The target was an ADP ribosyltransferase domain-containing protein from Lactobacillus.

Target sequence: MAISKYTSSDSYKINAALRHGEELDDDMKNLQYYLDSALTKLPKYDGDKPLQRDYFFTPDGAMEFMQQFTDGDEFMDKAYISSSKGHYGEGTEQVHVTIVKSETGRDISKYNSDEKEVLFARNTKFRVSNIKLGDDDIWYMDWSEIVE

Starting nanobody, numbered sequentially along the chain: QVQLQESGGGTVQPGGSLKLSCSAAPEITSGIYDIGWFRQAPGQEREFVAGIIWYGDRPYYADSVKGRFTISRDNAMNAVYLQMNSVKAEDTAVYYCAARFLGSTGSGPRGYAYWGQGTQVTVSS

The predicted pose of the binder on its target:
């Protein structure tokens, strides 16, 4: 099943290739095809809680990553974006994202042991806001999904 | 294509000690954020035990093992160790080491890209 394959270790391979514009091998092409199809059929997340997404970097890596974002700007991620309905990191993250508005995120929690995951399809657009470096040395920002 | 390999498992009496090792293949070490230990008892989900952030050698622990287990790293050997002290019956499980890369996301075990084959720890009298 494509969702189960994605929630294993294959997510890193396909997402790296998508973000870098690399040609997918046949296995990853099949995963992309079936995952895109499955995501159109799953229920959209419509809960009241914001979704969360944490990144694990060195401090310098986090600063470099954050340079791509400017408050108020839009961006599109070519890869799939995983998020959580609940607590995500173990307090070791360097970037904490709150997705404050989800229009197309799909609840895939019944397909993995996390039971909290909401997945956004490839090429989802977001507007960034509230960028700050906290007193805990964690970067924070909000993402709001944009639908045309 | 073994990227991580555990060793050191075995049988230990309650209150005893055991040291687990995790060997990381050289080709994966340049991009690691952390190496963590997870454990799984029969019929249960894998649970986090301890981790060590590669940059700065900073350990962190699950509440259930704080004060009893110590994680450490030997850069020369590309190895991570889990020193298990004051072991209890509930520590019986298969122990896995796992690697999480810089720039990764994901909760719990899902955030880890590479996994070892596991080593059994049995706490019994």
């Amino acid at each position: 099943m494509a969702i189960s394959k994605y929630t294993s270790s294959d997510s890193y391979k396909i997402n790296a290739a998508l973000r870098h514009g690399e040609e997918l091998d046949d296995d990853m092409k099949n995963l992309q095809y079936y995952l895109d199809s499955a995501l159109t059929k799953l229920p959209k997340y419509d809960g009241d809680k914001p979704l969360q997404r944490d990144y694990f970097f060195t401090p310098d890596g986090a600063m470099e990553f954050m340079q791509q974002f400017t408050d108020g700007d839009e961006f599109m991620d070519k890869a799939y974006i995983s998020s959580s309905k609940g607590h995500y990191g173990e307090g070791t993250e360097q970037v904490h994202v709150t997705i404050v508005k989800s229009e197309t995120g799909r609840d895939i929690s019944k397909y993995n042991s996390d039971e909290k995951e909401v997945l956004f399809a490839r090429n989802t657009k977001f507007r960034v806001s509230n960028i700050k470096l906290g007193d805990d040395d964690i970067w924070y920002m909000d993402w709001s999904e944009i639908v045309e | 294509q073994v990227q991580l390999q555990e060793s050191g498992g075995g049988t230990v009496q309650p209150g005893g000690s055991l040291k687990l090792s995790c060997s990381a293949a050289p080709e994966i070490t340049s991009g690691i954020y952390d190496i963590g230990w997870f454990r799984q008892a029969p019929g249960q989900e894998r649970e986090f035990v301890a981790g060590i952030i590669w940059y700065g050698d900073r350990p962190y622990y699950a509440d259930s093992v704080k004060g009893r287990f110590t994680i450490s790293r030997d850069n020369a050997m590309n190895a991570v160790y889990l020193q298990m002290n004051s072991v209890k019956a509930e520590d019986t499980a298969v122990y896995y080491c796992a690697a999480r890369f810089l720039g990764s996301t994901g909760s719990g075990p899902r955030g880890y890209a590479y996994w070892g084959q596991g080593t059994q720890v049995t706490v019994s009298s």

Every structure and effect described here came from computational prediction rather than measurement.

The first variant, G106L+S107N, changed neighbouring residues in the nanobody's CDR3. G106 had only grazed target D54, F56 and Y88, while S107 rested against Y88. The modelled interface improved, and this became the parent sequence. L106 packed against target S82 and E115, and N107 hydrogen-bonded to D54 while contacting F56, Y88 and G89, although nanobody A113 lost its contact with target Y12. The larger side chains probably filled unused space, but their separate contributions were unknown.

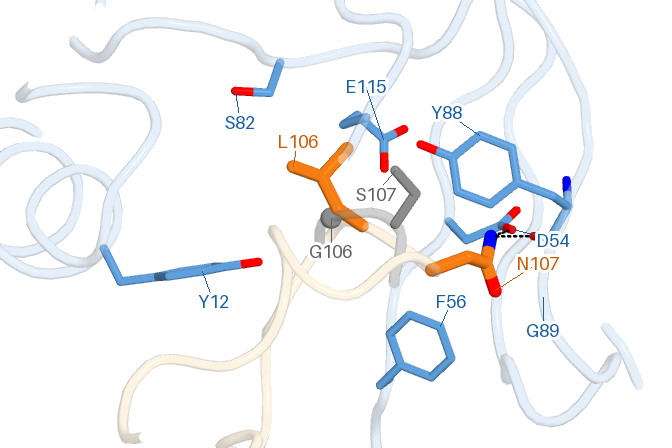
G106L+S107N near target D54, F56, S82, Y88 and E115, with old side chains in gray, new ones in orange and target residues in blue. In every panel, a dashed line is a polar contact in that particular model; the text counts only contacts that most of the models share.

G31N+Y60W paired a mutation in CDR1, where G31 had no stable contact with the target, with one in CDR2, where Y60 lay against target E90 and T92. The pair was predicted to impair binding and was set aside. N31 made no stable contact either, and W60 kept T92 but lost E90. The bulkier indole may have fitted this target loop less well than tyrosine, though neither mutation was tested alone.

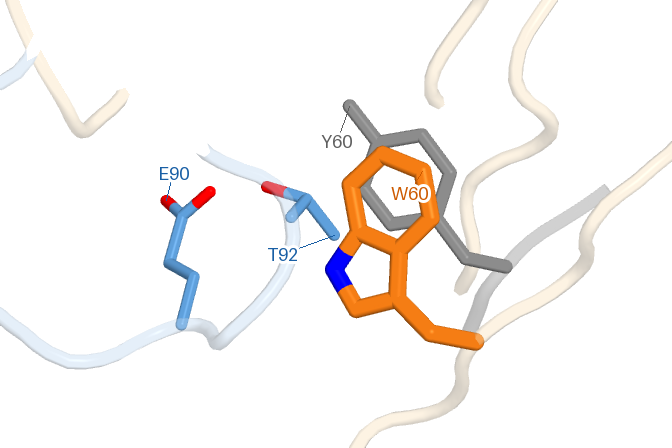
Y60W beside target E90 and T92.

T105V altered a CDR3 threonine that packed against target R53 and Y55. This mutation was expected to help and was carried forward. V105 kept that packing and gained a backbone hydrogen bond to target Y12. Elsewhere, nanobody L106 formed a backbone-to-backbone hydrogen bond with target D54, and nanobody Y33 gained packing and a hydrogen bond with target Q94. Valine resembles threonine with a methyl in place of the hydroxyl, so it probably suited the nonpolar parts of its neighbours while favoring an extended backbone.

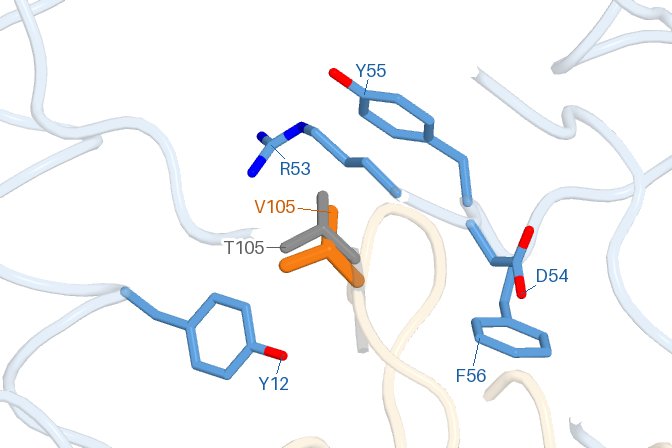
T105V among target Y12, R53, D54 and Y55.

G31N+Y60W was then tried on the parent sequence containing V105. As before, G31 had no lasting contact and Y60 touched target E90 and T92. The modelled interface deteriorated sharply, and no reliable binding pose emerged. The pair had now been unfavorable in both backgrounds, but the contacts did not explain the larger loss here.

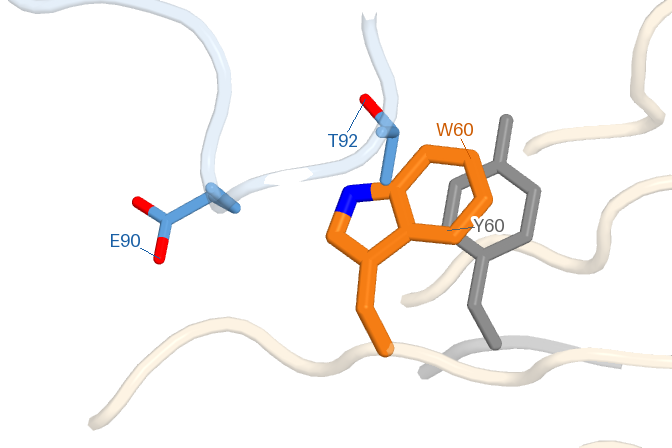
Y60W with target E90 and T92.

R110V replaced a well-connected CDR3 residue. The arginine formed a salt bridge with target E117, hydrogen-bonded to S11 and S82, and packed against T7, D114 and E115. The mutation was predicted to impair binding severely, and the nanobody could not be placed with confidence. A short, nonpolar valine presumably could neither reach the serines nor complement this acidic patch.

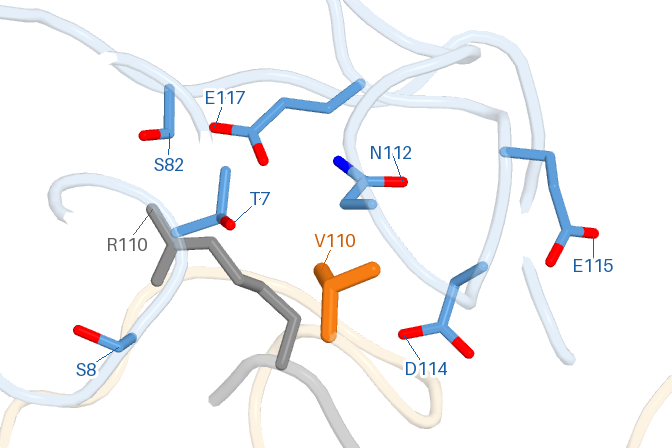
R110V near target T7, S82, D114, E115 and E117.

R110S put a small polar residue in place of the same arginine, the partner of target E117, S11 and S82. This was expected to hurt greatly. S110 hydrogen-bonded to target N112 and touched E115, but the salt bridge and the bonds to the serines were gone. Polarity alone appeared to be a poor substitute for arginine's length and charge.

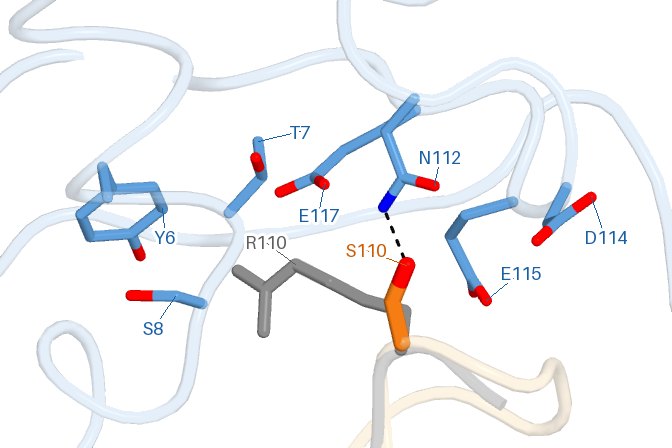
R110S near target N112, E115 and E117.

In P109R+R110K, the mutations fell on the CDR3 proline that lay against target D114 and on the arginine paired with E117. The modelled interface deteriorated badly, leaving no dependable pose. Adding positive charge near an acidic patch was therefore not enough. Lysine lacks arginine's flat, multi-donor guanidinium group, and removing proline may have loosened the loop, so either mutation could have been responsible.

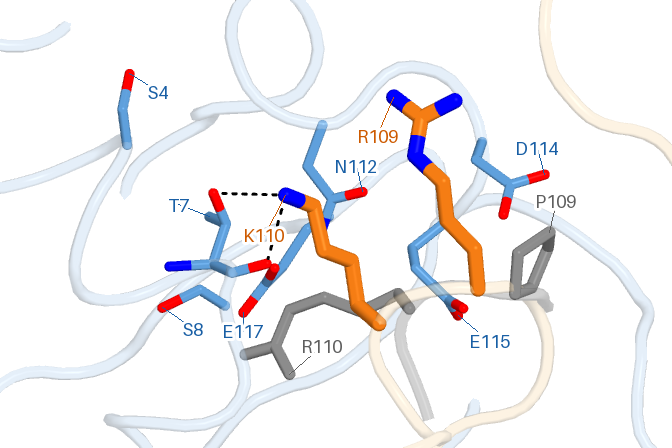
P109R+R110K near target T7, D114, E115 and E117.

R110Y+G111I changed that salt-bridging arginine together with the next residue, G111, whose backbone hydrogen-bonded to target Y12. Predicted binding was much impaired, and the pose was uncertain. Tyrosine could not supply the positive charge, and a branched isoleucine may have crowded the backbone's approach to Y12. The two effects could not be separated.

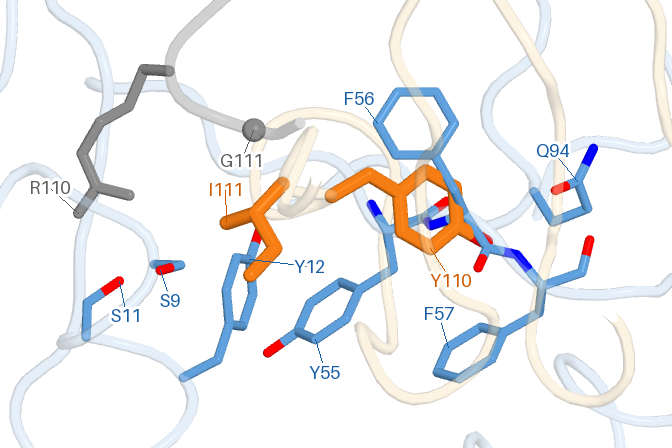
R110Y+G111I, overlaid on the parent's pose, with target S11, Y12, Y55 and F56.

V105P revisited the CDR3 valine that packed against target R53 and Y55 and made a backbone hydrogen bond to Y12. The mutation was expected to hurt considerably. P105 retained the packing but lost the hydrogen bond, and nanobody L106 lost contact with target S83 and E115. New interactions, including a salt bridge from nanobody R100 to target E90, did not compensate. Proline has no backbone NH and restricts the chain's shape, which probably disturbed a stretch that bound largely through its backbone.

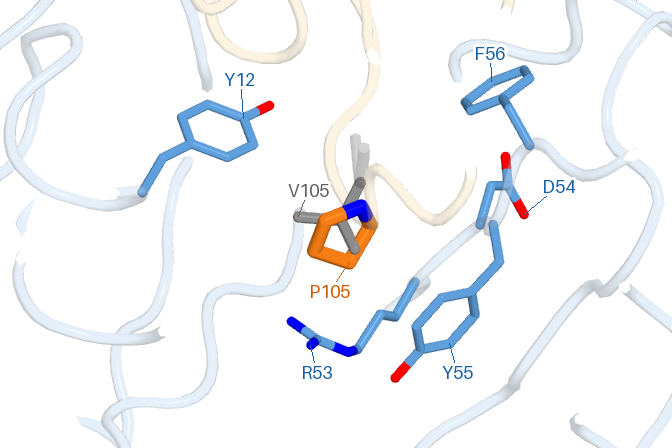
V105P among target Y12, R53, D54 and Y55.

Y33S+R100V involved two residues that lay against target F56: R100 in CDR3 and Y33 in CDR1. Y33 also packed against target F57 and Q94, and hydrogen-bonded to Q94 and the backbone of T92. The modelled interface deteriorated greatly, with no trustworthy pose. Shortening both side chains probably uncovered the target's phenylalanines, although the share due to each mutation was unknown.

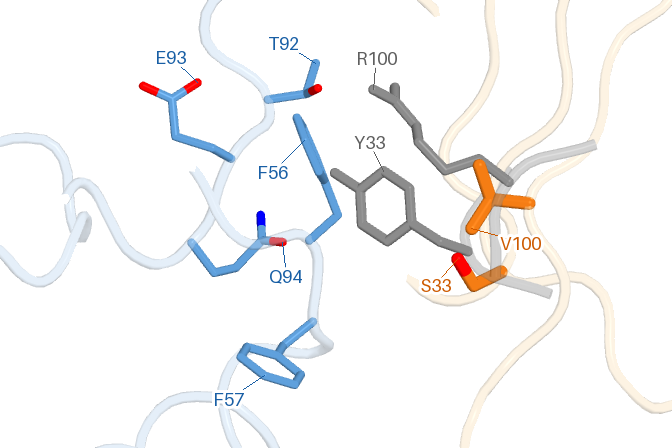
Y33S+R100V, overlaid on the parent's pose, with target F56, F57, T92 and Q94.

L102V exchanged one hydrophobic residue for another at a CDR3 position touching target F57. It was predicted to impair binding. V102 still reached F57 and nanobody R110 gained a hydrogen bond to the backbone of target T7, but nanobody Y55 lost its contact with target T58. Leucine's extra length may have covered the aromatic ring better and supported the neighbouring packing.

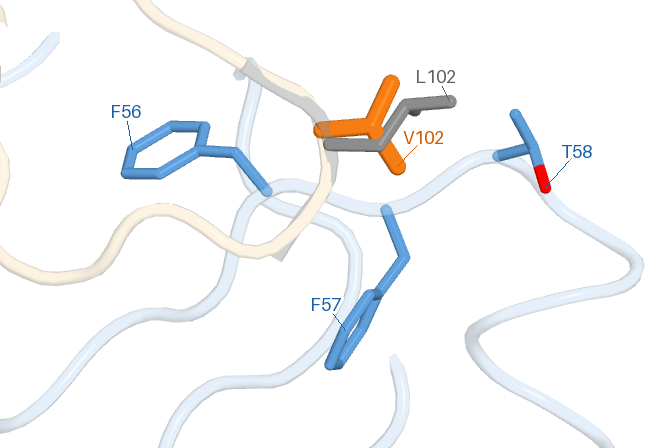
L102V beside target F56, F57 and T58.

G111N changed only the CDR3 glycine whose backbone hydrogen-bonded to target Y12. The mutation was expected to hurt badly, and no convincing pose was found. Together with the earlier variant containing I111, this suggested that the position had little room for a side chain, polar or not, or needed a backbone shape most accessible to glycine.

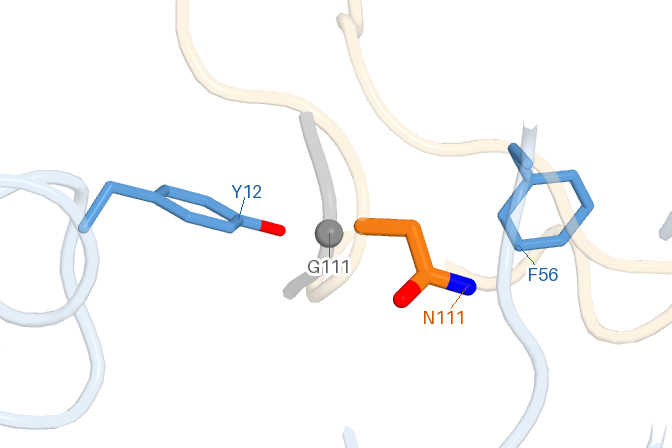
G111N, overlaid on the parent's pose, with target Y12 and F56.

Y55F removed the hydroxyl from the nanobody's CDR2 tyrosine that packed against target T58 and P59. The modelled interface was essentially unchanged, so the parent sequence was retained. F55 made the same contacts, suggesting that the ring did the work in this background.

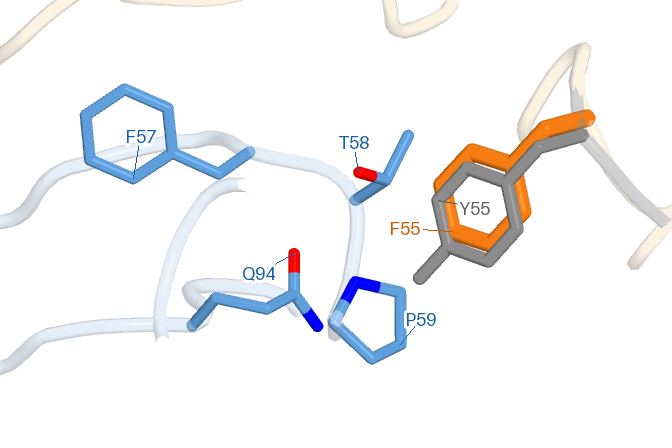
Y55F beside target T58, P59 and Q94.

G31N+G56D replaced nanobody glycines in CDR1 and CDR2, neither of which had a stable contact with the target. The pair was predicted to improve binding and became the new parent sequence. Neither N31 nor D56 made a stable contact, so direct interactions did not explain the gain. Replacing glycines might have steadied the loops, but neither mutation could be credited alone. The result did make Y60W the likelier source of the losses with G31N+Y60W.

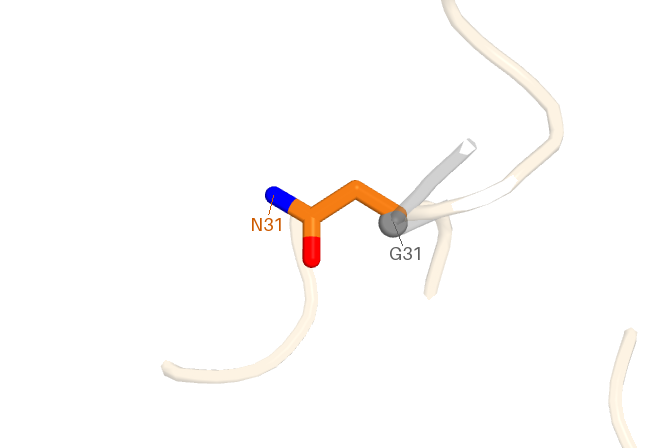
G31N, with no target residue close enough to be drawn.

I53G+L106H altered CDR2's I53, which touched target T92, and CDR3's L106, which packed against target S82, S83 and E115 and shared a backbone hydrogen bond with D54. The modelled interface deteriorated steeply, and the nanobody had no reliable placement. Glycine removed the side chain facing T92, while histidine put a rigid, polar ring where leucine had fitted. Either could have undermined the packing.

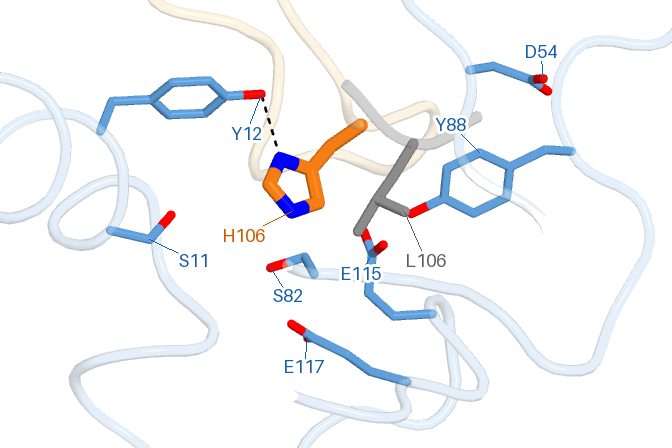
L106H among target D54, S82, Y88 and E115.

Y33P+Y55F changed two nanobody tyrosines. In this parent sequence, Y33 packed against target F56, F57 and T92 and hydrogen-bonded to the T92 backbone, while Y55 touched T58 and P59 and now hydrogen-bonded to Q94. The combination was expected to hurt. P33 kept the phenylalanine contacts but lost T92, and F55 touched Q94 without a hydrogen bond. Nanobody L106 also lost its backbone bond to target D54, and framework residue E45 came close to the like-charged target D114. The earlier neutrality of Y55F pointed toward Y33P as the cause, but the hydroxyl's new partner left that in doubt.

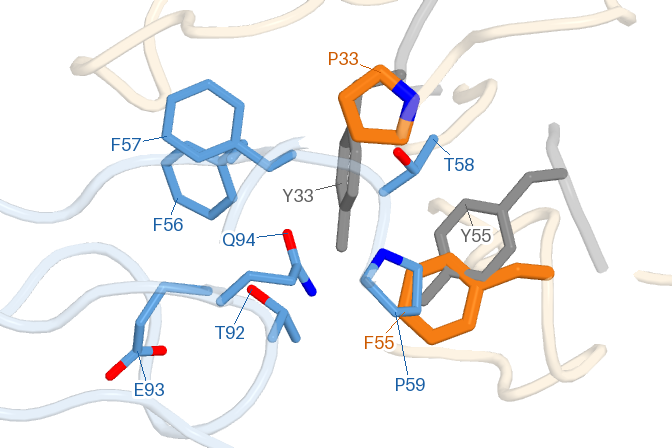
Y33P+Y55F near target F56, F57, P59, T92 and Q94.

R110G removed the CDR3 side chain that bridged to target E117, bonded to S11 and S82, and lay along T7, D114 and E115. A large deterioration of the modelled interface followed. G110 merely brushed target S8 and E115, consistent with the arginine side chain having served as an anchor.

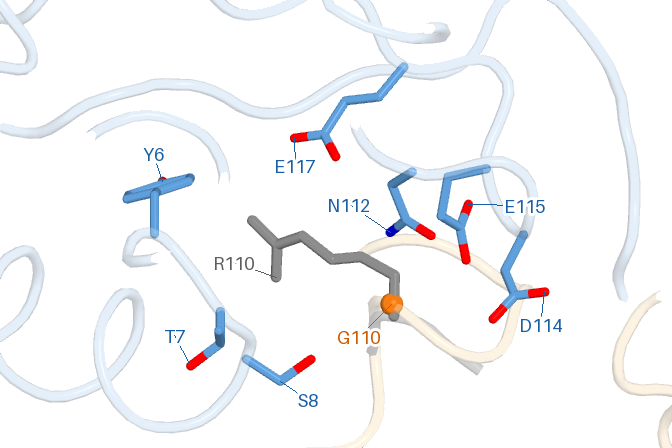
R110G near target S8, E115 and E117.

R110N placed a neutral amide at the same position, where arginine engaged target E117, S11 and S82. It was predicted to impair binding, though less severely than the other replacements there. N110 packed against target T7 and hydrogen-bonded to its backbone and to N112. Nanobody L106 lost its contacts with target D54, S82 and S83 and gained a backbone bond to Y12, while nanobody E45 approached the like-charged target D114. The amide's hydrogen bonds probably offset part of the loss without replacing the salt bridge.

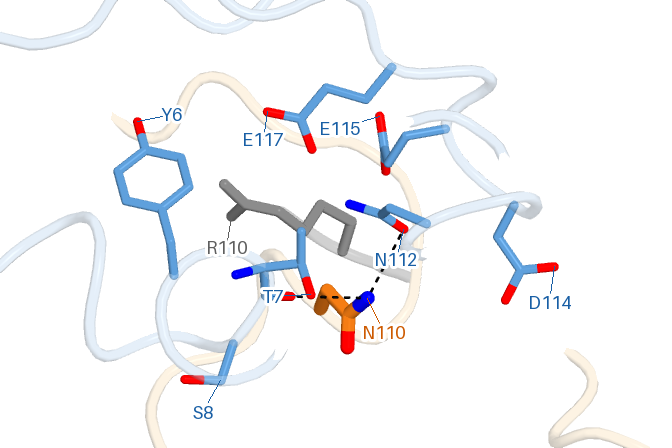
R110N near target T7, N112, E115 and E117.

The best design overall carried G31N+G56D+T105V+G106L+S107N. Its modelled interface was greatly improved over that of the starting nanobody, and its pose was predicted with confidence.

Final sequence: QVQLQESGGGTVQPGGSLKLSCSAAPEITSNIYDIGWFRQAPGQEREFVAGIIWYDDRPYYADSVKGRFTISRDNAMNAVYLQMNSVKAEDTAVYYCAARFLGSVLNGPRGYAYWGQGTQVTVSS

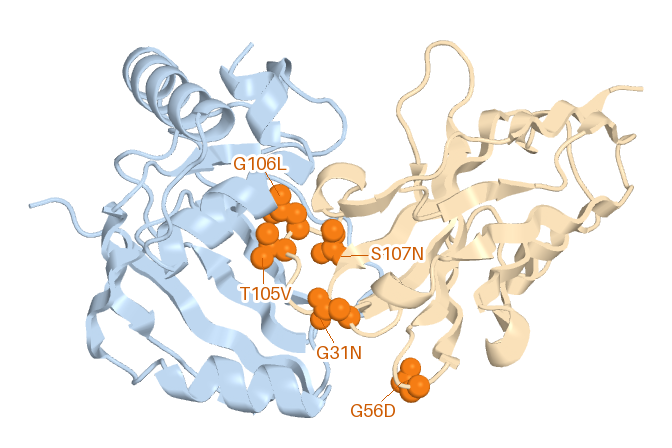
The final complex, with the target in pale blue, the nanobody in pale orange and side chains that differ from the start as orange spheres.

The predictions favored a binder whose CDR3 lay along target R53 to F56, with backbone hydrogen bonds from G103 and S104 to F56 and from L106 to D54. Within that loop, they preferred valine at 105 against target R53 and Y55, and the pairing of leucine at 106, against S82, S83 and E115, with asparagine at 107, bonded to D54. The clearest requirements were arginine at 110, reaching target E117, S11 and S82, and glycine at 111 beside Y12.

Around target F56 and F57, the predictions favored keeping the large side chains of nanobody Y33, R100 and L102. Nanobody I53 and Y60 covered the target's loop at E90 and T92, and position 55 presented an aromatic ring to T58 and P59. The evidence for positions 33, 53, 60 and 100 came only from paired mutations, as did that for N31 and D56, which were favored together without stable contacts. The changes to avoid were replacing R110, adding a side chain at 111, putting proline at 105 and shortening the residues that covered the target's phenylalanines.